Scientist: The target is a bacterial HicB-like antitoxin domain-containing protein, and the binder is a nanobody, each numbered sequentially along its chain.
Target sequence: MKTFRYPIVIEKAKYNYAAYCPDFPGCVATAKTIEEVQQQLTEALISHLENLKASNQPIPATKSQLGYIDIQIEIPAS
Starting nanobody sequence: QVQLVESGGGSVQAGGSLRLSCAASGRTISDFIFAWFRQAPGKERENVAVIRADGGRTYYAESVKGRFTISRDNAKNTVYLQMNSLKPEDTAVYYCAAKDSIIPGKLGPNHADYWGQGTQVTVSS

Predicted complex (target, then binder):
Amino acid sequence: MKTFRYPIVIEKAKYNYAAYCPDFPGCVATAKTIEEVQQQLTEALISHLENLKASNQPIPATKSQLGYIDIQIEIPAS
Amino acid sequence: QVQLVESGGGSVQAGGSLRLSCAASGRTISDFIFAWFRQAPGKERENVAVIRADGGRTYYAESVKGRFTISRDNAKNTVYLQMNSLKPEDTAVYYCAAKDSIIPGKLGPNHADYWGQGTQVTVSS
Repeated sequence: MKTFRYPIVIEKAKYNYAAYCPDFPGCVATAKTIEEVQQQLTEALISHLENLKASNQPIPATKSQLGYIDIQIEIPAS
Repeated sequence: QVQLVESGGGSVQAGGSLRLSCAASGRTISDFIFAWFRQAPGKERENVAVIRADGGRTYYAESVKGRFTISRDNAKNTVYLQMNSLKPEDTAVYYCAAKDSIIPGKLGPNHADYWGQGTQVTVSS
């Protein structure tokens, strides 16, 4: 059993959450909670990677890294 | 209940262009995520392009970037795939897939809320 780590992005949508993986943009999930959307995306990625394995294709390493930056701007008082 | 019907497939010589359409019926598509997938004989289905509901944000497979454009027309309830500079390697059955962004679930090569029947694209040398 090998572990493959991929960064994901979770976005707050109008009614719920959406999640995607930059390395596999065709895999998208939606759900009402962050925990559920992570689980749904995990299942989509597992299915995709199993397809690659069944086709004797290598499982790719991530080409993505998440980062955070702090931006300081002034907001006018109301 | 949503039904997806692809059209616009056919045969074209390399370097040519085709425009695929995916007409949706049953519901308006403003809250749907759409994707085009393709499958060549003997190969697994692969993602070609995705268009999100919010703002129409798009994603493309590396093999089609710069050549293919996914778009949507919510007034016509239709999603398009403009395919330019076609290559023999683009020969495949092209499938439209949709995910209702409101319903929990996922979109991927083997998962969608709705699938079209597929349309054949053949690119000859």
Every structure and binding effect we discuss is inferred by computation; none has been observed in an experiment. The first mutant combines Val50 to His, Tyr59 to Gly and Gly105 to Ala. In the starting binder, CDR2's Val50 only grazes the target's Pro25 and Gly26, Tyr59, also in CDR2, packs against Pro25, and CDR3's Gly105 pairs backbone to backbone with the target's Thr30. Is this variant predicted to be a poorer binder than the incumbent?

Colleague: Yes, a poorer binder by prediction, so the starting design stays the incumbent. The model can't settle how the mutant sits on the target, so there are no new contacts to read. Losing Tyr59's aromatic ring may contribute, but three mutations came together and none can be singled out.

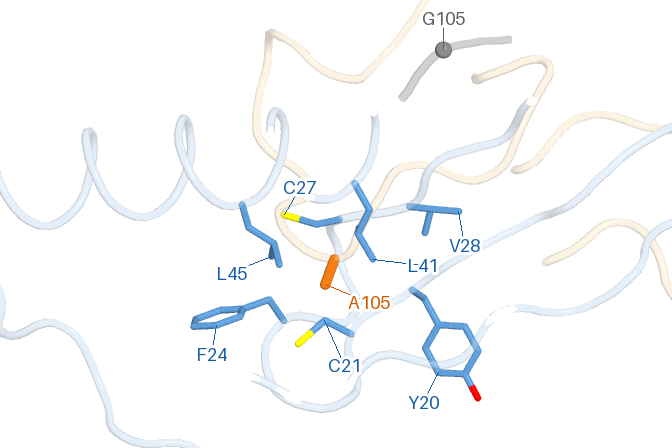
Gly105 to Ala laid onto the earlier design's pose, with the old side chain gray, the new one orange and target residues including Cys27, Val28 and Leu41 in blue. Each close-up shows one of several predicted models, with close polar atoms joined by dashes; the text goes by what most predictions agree on, which may be fewer bonds.

Scientist: Next, Pro104 to Thr alone. Pro104 is in CDR3 and packs against the target's Ala31. Should I expect this to leave predicted binding intact, or change it?

Colleague: Change it, for the better, and by a large predicted margin. Thr104 is carried forward. It still packs on Ala31 and now also reaches the target's Gln40, while the binder's framework Glu44 gains contact with the target's Asn51. A small side chain with some polarity probably suits a spot between an alanine and a glutamine.

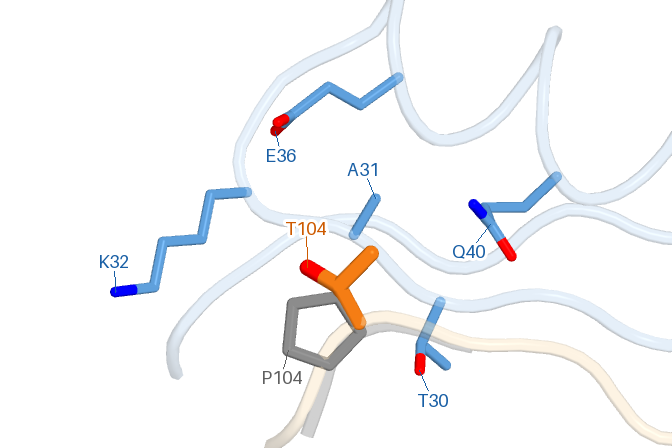
Pro104 to Thr, shown with the target's Ala31, Gln40 and neighbouring residues.

Scientist: Now two CDR3 mutations together: Ile103 to Ser and Lys106 to Tyr. Ile103's backbone hydrogen-bonds to the target's Thr30. Lys106 packs on the target's Ala29, Glu43 and Ala44, hydrogen-bonds to Gln40 and forms a salt bridge with Glu43. Does the pair reduce the binder's modelled affinity?

Colleague: No, it is predicted to raise it, and both mutations are kept. Ser103 preserves the backbone bond to Thr30. Tyr106 keeps all of the lysine's packing but gives up its salt bridge and hydrogen bond. Elsewhere, Glu44 gains packing on the target's Ser55, while Ile102 loses its packing on Tyr15 and Asn110 its hydrogen bond to Ser47. Perhaps tyrosine's broad aromatic ring makes up for the lost charge, but the two mutations can't be separated.

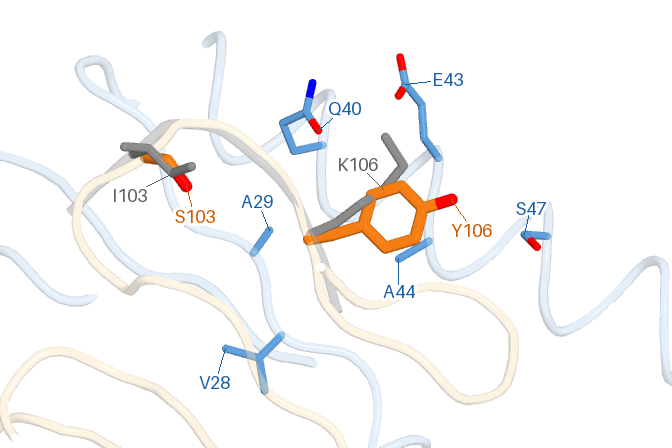
Lys106 to Tyr and Ile103 to Ser, shown with target residues including Ala29, Gln40, Glu43 and Ala44.

Scientist: Staying in CDR3, take Ile102 to Met with Gly105 to Arg. Ile102 offers a backbone hydrogen bond to the target's Asn16, and Gly105 still pairs with Thr30's backbone. If you tried both in the binder, what would you anticipate for binding?

Colleague: A decline, and a large one by prediction; neither is adopted. Met102 packs on the target's Tyr15 but loses the bond to Asn16. Arg105 keeps the backbone pairing, yet its side chain finds no partner on the target. A long, charged side chain in place of glycine is a reasonable suspect, though the pairing of mutations leaves that unproven.

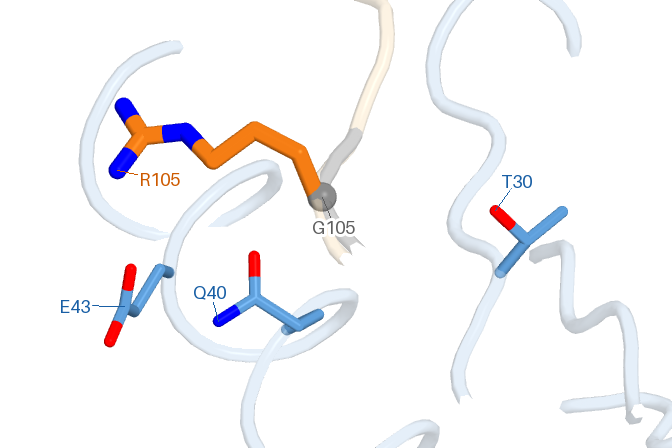
Gly105 to Arg, shown with the target's Thr30, Gln40 and Glu43.

Scientist: The next mutant has Arg52 to Phe in CDR2, plus Gly108 to Asn and Pro109 to Ala in CDR3. Arg52 forms a salt bridge with the target's Glu11, Gly108 is close to Gly26 and Cys27 without much contact, and Pro109 packs on His48. Would these disrupt the predicted binding?

Colleague: No, they are expected to enhance it, and all three carry forward. Phe52 packs on the target's Val28. Asn108 packs on Cys27, and its side chain hydrogen-bonds to Ser47 and to the backbone of Ala44. Ala109 does little beyond grazing Gly26. Nearby, Ile33 now packs on Val28, Ile102 on Tyr15, and Tyr59 hydrogen-bonds to Tyr20. The polar asparagine probably helps by filling hydrogen-bonding needs that glycine's lack of a side chain left open, but the credit is shared.

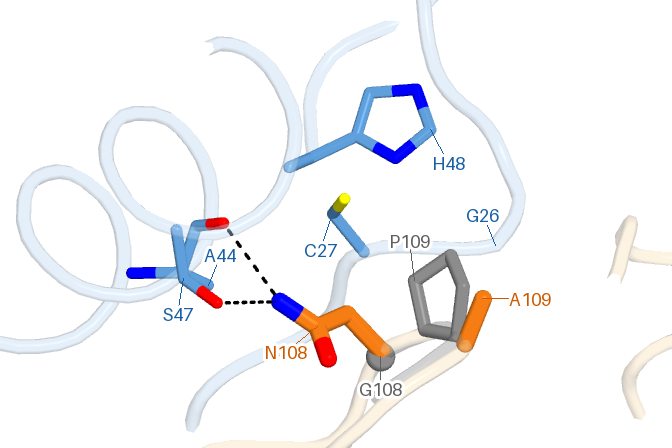
Gly108 to Asn and Pro109 to Ala, shown with target residues including Cys27, Ala44, Ser47 and His48.

Scientist: Then Tyr59 to Phe in CDR2 with Ser101 to Gly in CDR3. Tyr59 packs on the target's Tyr20 and Pro25 and hydrogen-bonds to Tyr20. Ser101's backbone bonds to Asn16 and Thr30. Which describes this variant better, a stronger predicted binder than the incumbent or a weaker one?

Colleague: Neither; it is predicted to bind about equally, so the incumbent stays as it was. Phe59 keeps the packing and loses the hydrogen bond, while Gly101 keeps its backbone bond to Asn16 but not the one to Thr30. The aromatic ring at 59 seems to matter more than its hydroxyl.

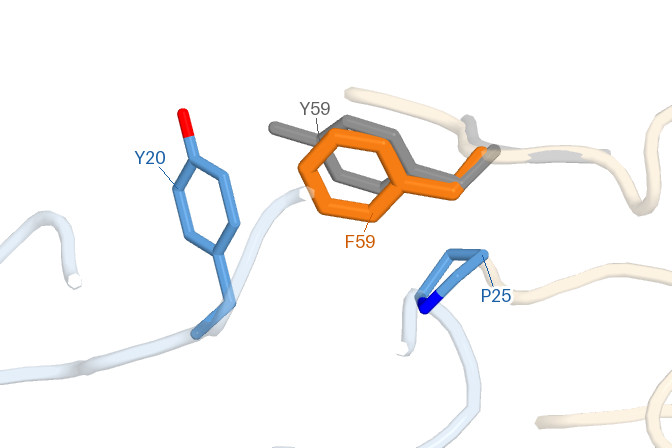
Tyr59 to Phe, shown with the target's Tyr20 and Pro25.

Scientist: Suppose those same two mutations, Tyr59 to Phe and Ser101 to Gly, are joined by Ile102 to Leu. Ile102 packs on the target's Tyr15 and bonds through its backbone to Asn16. Is this triple mutant a poorer binder than the incumbent, by prediction?

Colleague: No, a better one, and all three mutations are carried forward. Leu102 keeps the packing on Tyr15 but drops its backbone bond to Asn16. Gly101 holds both of its backbone bonds here, and Phe59 packs as before. Since the same pair without Leu102 came out level, the leucine appears to make the difference, although the contacts don't show why.

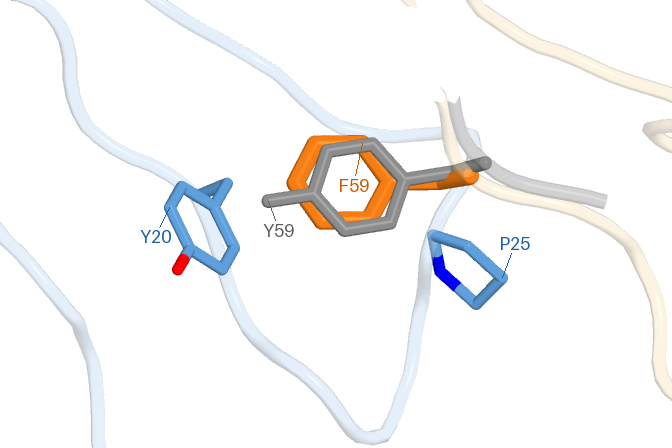
Tyr59 to Phe in the triple mutant, shown with the target's Tyr20 and Pro25.

Scientist: What about Phe52 to Met, with Phe59 back to Tyr and Gly101 back to Ser? Phe52 packs on the target's Tyr20 and Val28, Phe59 on Tyr20 and Pro25, and Gly101's backbone bonds to Asn16 and Thr30. Should I expect predicted binding to stay intact, or change?

Colleague: Stay intact, more or less, so the incumbent is unchanged. Met52 still packs on Val28 but not on Tyr20. Tyr59 keeps its packing, and Ser101 keeps both backbone bonds. Methionine is also greasy, which probably lets it stand in for phenylalanine against Val28.

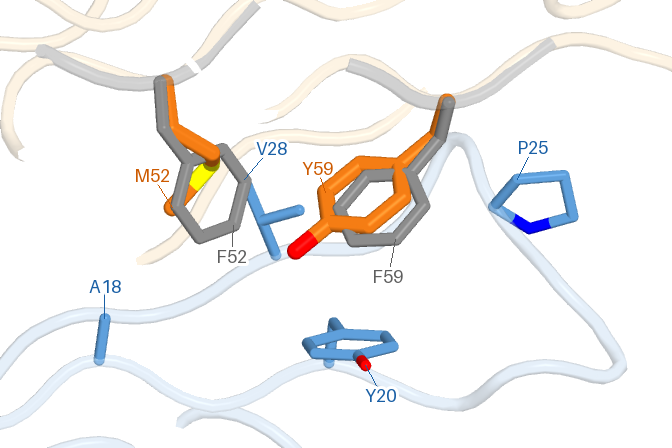
Phe52 to Met and Phe59 to Tyr, shown with the target's Ala18, Tyr20, Pro25 and Val28.

Scientist: A single mutation now: Asn108 to Leu, in CDR3. Asn108 packs on the target's Cys27 and hydrogen-bonds to Ser47 and to Ala44's backbone. Does the change reduce the modelled affinity?

Colleague: Yes, it is predicted to reduce it, so Asn108 stays. Leu108 packs on Cys27 and Ala44, but both hydrogen bonds disappear, and Glu44 loses its packing on the target's Ser55. Leucine's nonpolar side chain can't replace those bonds, which is the likely reason.

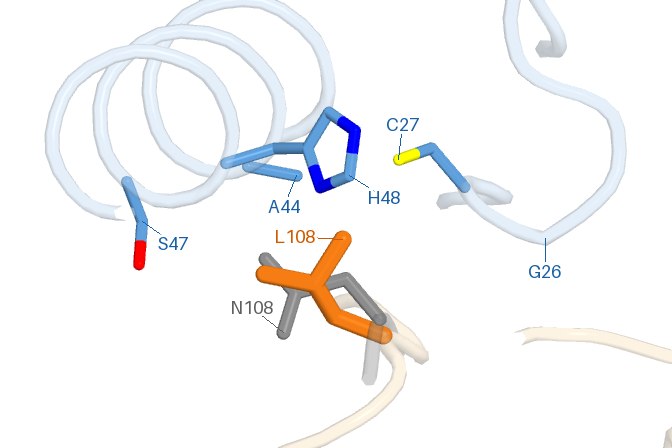
Asn108 to Leu, shown with target residues including Cys27, Ala44 and Ser47.

Scientist: Consider Arg57 to Gln in CDR2, with Lys99 to Tyr and Ser103 to Phe in CDR3. Arg57 forms a salt bridge with the target's Glu11 and hydrogen-bonds to Tyr20. Lys99 hydrogen-bonds to Thr30, as does Ser103 through its backbone. If you tried all three, what would you anticipate?

Colleague: A decline, predicted to be large, and none is adopted. The modelled placement is too uncertain to yield contacts. Neutral glutamine can't form a salt bridge with Glu11, which may be part of it, but the blame can't be divided among the three.

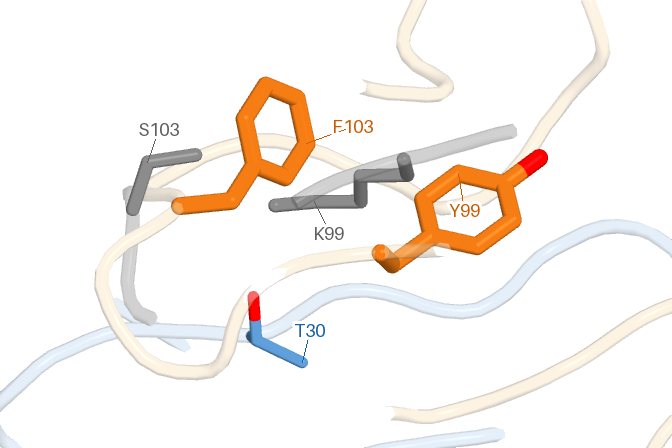
Ser103 to Phe and Lys99 to Tyr, shown with the target's Thr30.

Scientist: Arg57 again, this time to Asn, alongside Ile33 to Val in CDR1. Ile33 packs on the target's Val28, and Arg57 has the same contacts with Glu11 and Tyr20. Would this pair disrupt the predicted binding?

Colleague: Yes, badly, according to the prediction, so the incumbent holds. Again no trustworthy placement emerges. Valine is only slightly smaller than isoleucine, so losing the positive charge opposite Glu11 is the likelier cause, though not an isolated one.

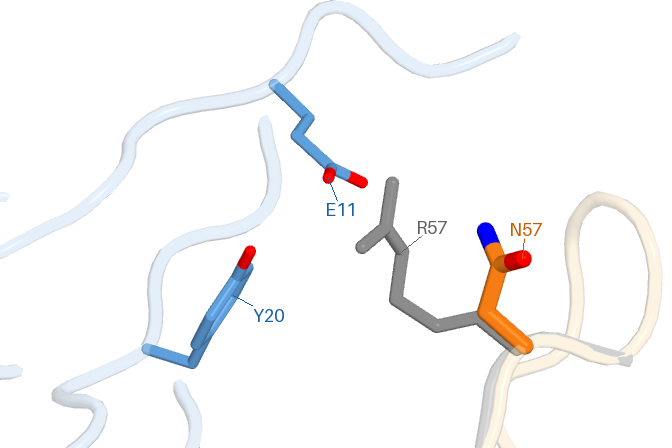
Arg57 to Asn laid onto the earlier design's pose, with the target's Glu11 and Tyr20.

Scientist: Back in CDR3, there is Ser103 to Leu with Leu107 to Met. Ser103 bonds through its backbone to the target's Thr30. Leu107 pairs backbone to backbone with Val28 and packs on it. Is this mutant better described as a stronger predicted binder or a weaker one?

Colleague: A weaker one, by a wide predicted margin; both mutations are dropped. The model finds no dependable arrangement, so the contacts explain nothing. Greasiness at 103 is not a sufficient explanation, since the starting design had isoleucine there.

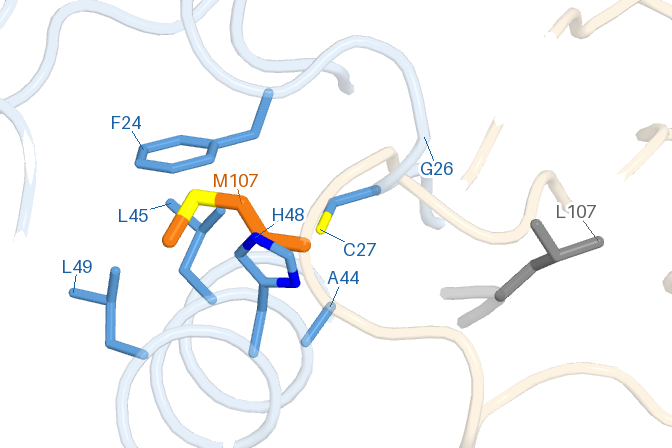
Leu107 to Met laid onto the earlier design's pose, with target residues including Cys27, Ala44 and His48.

Scientist: Another triple: Ile33 to Pro in CDR1, Phe52 to Gly in CDR2 and Gly105 to Leu in CDR3. Ile33 packs on the target's Val28, Phe52 on Tyr20 and Val28, and Gly105 pairs with Thr30's backbone. Is it predicted to bind more poorly than the incumbent?

Colleague: Yes, far more poorly, and nothing carries over. No reliable pose comes out of the model. Glycine at 52 has no side chain to pack on Tyr20 and Val28, a plausible loss, but the other two mutations could matter as much.

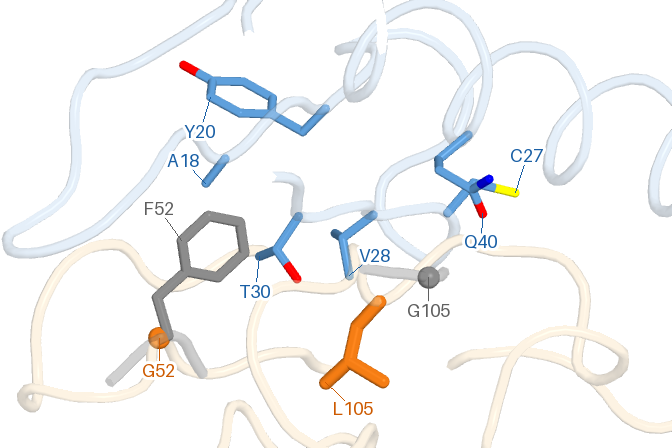
Gly105 to Leu and Phe52 to Gly laid onto the earlier design's pose, with target residues including Tyr20, Val28 and Thr30.

Scientist: Lys99 to Arg alone looks conservative. Lys99, in CDR3, hydrogen-bonds to the target's Thr30. Should I expect predicted binding to survive, or change?

Colleague: Change, for the worse, and greatly so by prediction; Lys99 stays. Arg99 makes no lasting contact with the target. Glu44 also loses its packing on Ser55, and Leu107 its packing on Val28. Because the positive charge is kept, arginine's larger size is the likelier problem.

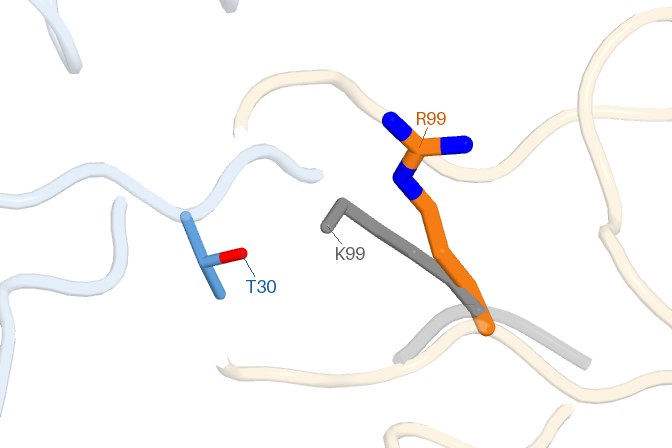
Lys99 to Arg, shown with the target's Thr30.

Scientist: Now two neighbours in CDR3, Thr104 to Leu and Gly105 to Leu. Thr104 packs on the target's Ala31 and Gln40, and Gly105 pairs with Thr30's backbone. Does this reduce the modelled affinity?

Colleague: Yes, it is predicted to cut it sharply, so both residues stay. The mutant has no well-defined placement. Two bulkier, greasy side chains may simply not fit here, but this mutant can't say which one does the harm.

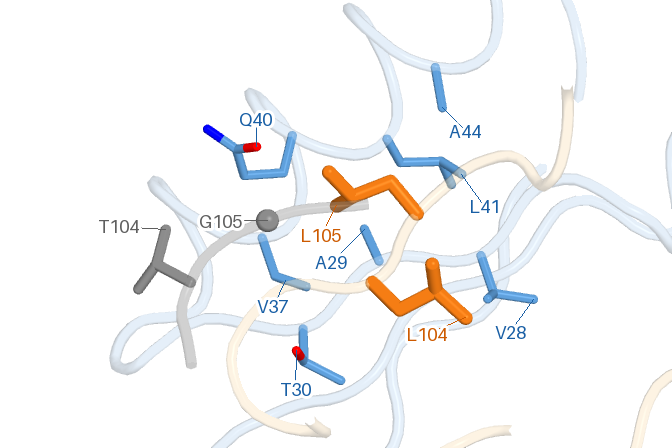
Thr104 to Leu and Gly105 to Leu laid onto the earlier design's pose, with target residues including Thr30, Gln40 and Leu41.

Scientist: Then take Thr104 to Leu by itself, with the same contacts to Ala31 and Gln40 at stake. What outcome would you anticipate?

Colleague: A decline, again predicted to be large, and Thr104 is retained. The pose is still unresolved, but this mutation is evidently enough to spoil the prediction without any change at 105. Leucine is larger than threonine and lacks its polar group, and either could be the reason.

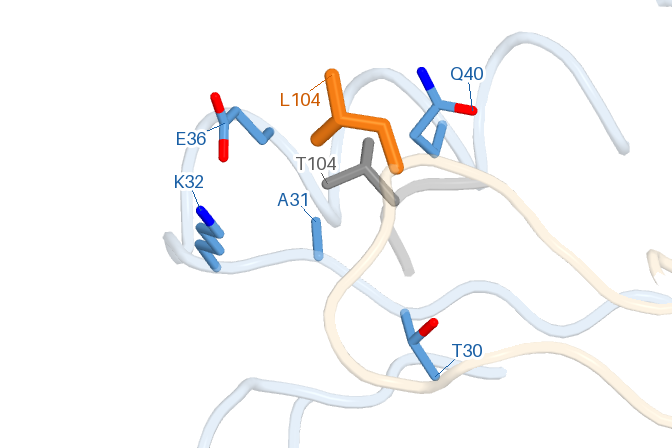
Thr104 to Leu, shown with target residues including Ala31 and Gln40.

Scientist: So which design is the overall best?

Colleague: The one that took on Tyr59 to Phe, Ser101 to Gly and Ile102 to Leu, on top of the earlier gains. It is predicted to bind far better than the starting design.
Final nanobody sequence: QVQLVESGGGSVQAGGSLRLSCAASGRTISDFIFAWFRQAPGKERENVAVIFADGGRTFYAESVKGRFTISRDNAKNTVYLQMNSLKPEDTAVYYCAAKDGLSTGYLNANHADYWGQGTQVTVSS

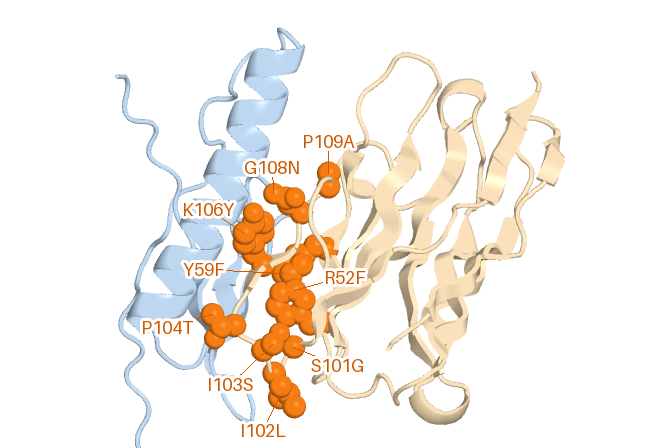
The whole final complex, with the target pale blue, the binder pale orange and the side chains that differ from the start shown as orange spheres.

Scientist: What does this target want from a binder, then?

Colleague: The predictions favor a CDR3 that lies along the target's strand from Val28 to Ala31, with snug, specific side chains. The clearest lessons come from single mutations. Position 104 wants a small, partly polar threonine beside Ala31 and Gln40, not proline and especially not leucine. Position 99 wants lysine for Thr30; even arginine fails. Position 108 wants asparagine, for its hydrogen bonds to Ser47 and Ala44's backbone, rather than leucine.

Scientist: And where mutations came together?

Colleague: There the advice is more tentative. Keep Arg57 facing Glu11, since both mutants with a neutral residue there fare far worse. Keep Gly105, because alanine, arginine and leucine appear only in mutants that lose ground, though never alone. Position 59 favors an aromatic ring on Tyr20 and Pro25, with or without the hydroxyl. Position 52 favors a greasy side chain on Val28, phenylalanine or methionine. Leucine at 102, against Tyr15, looks helpful, and tyrosine at 106 packs well along Ala29, Glu43 and Ala44. Ile33 and Leu107 both pack on Val28 and are best left alone, though neither was tested by itself. Above all, avoid adding bulk where CDR3 runs close to the strand, and avoid trading away a polar contact for grease.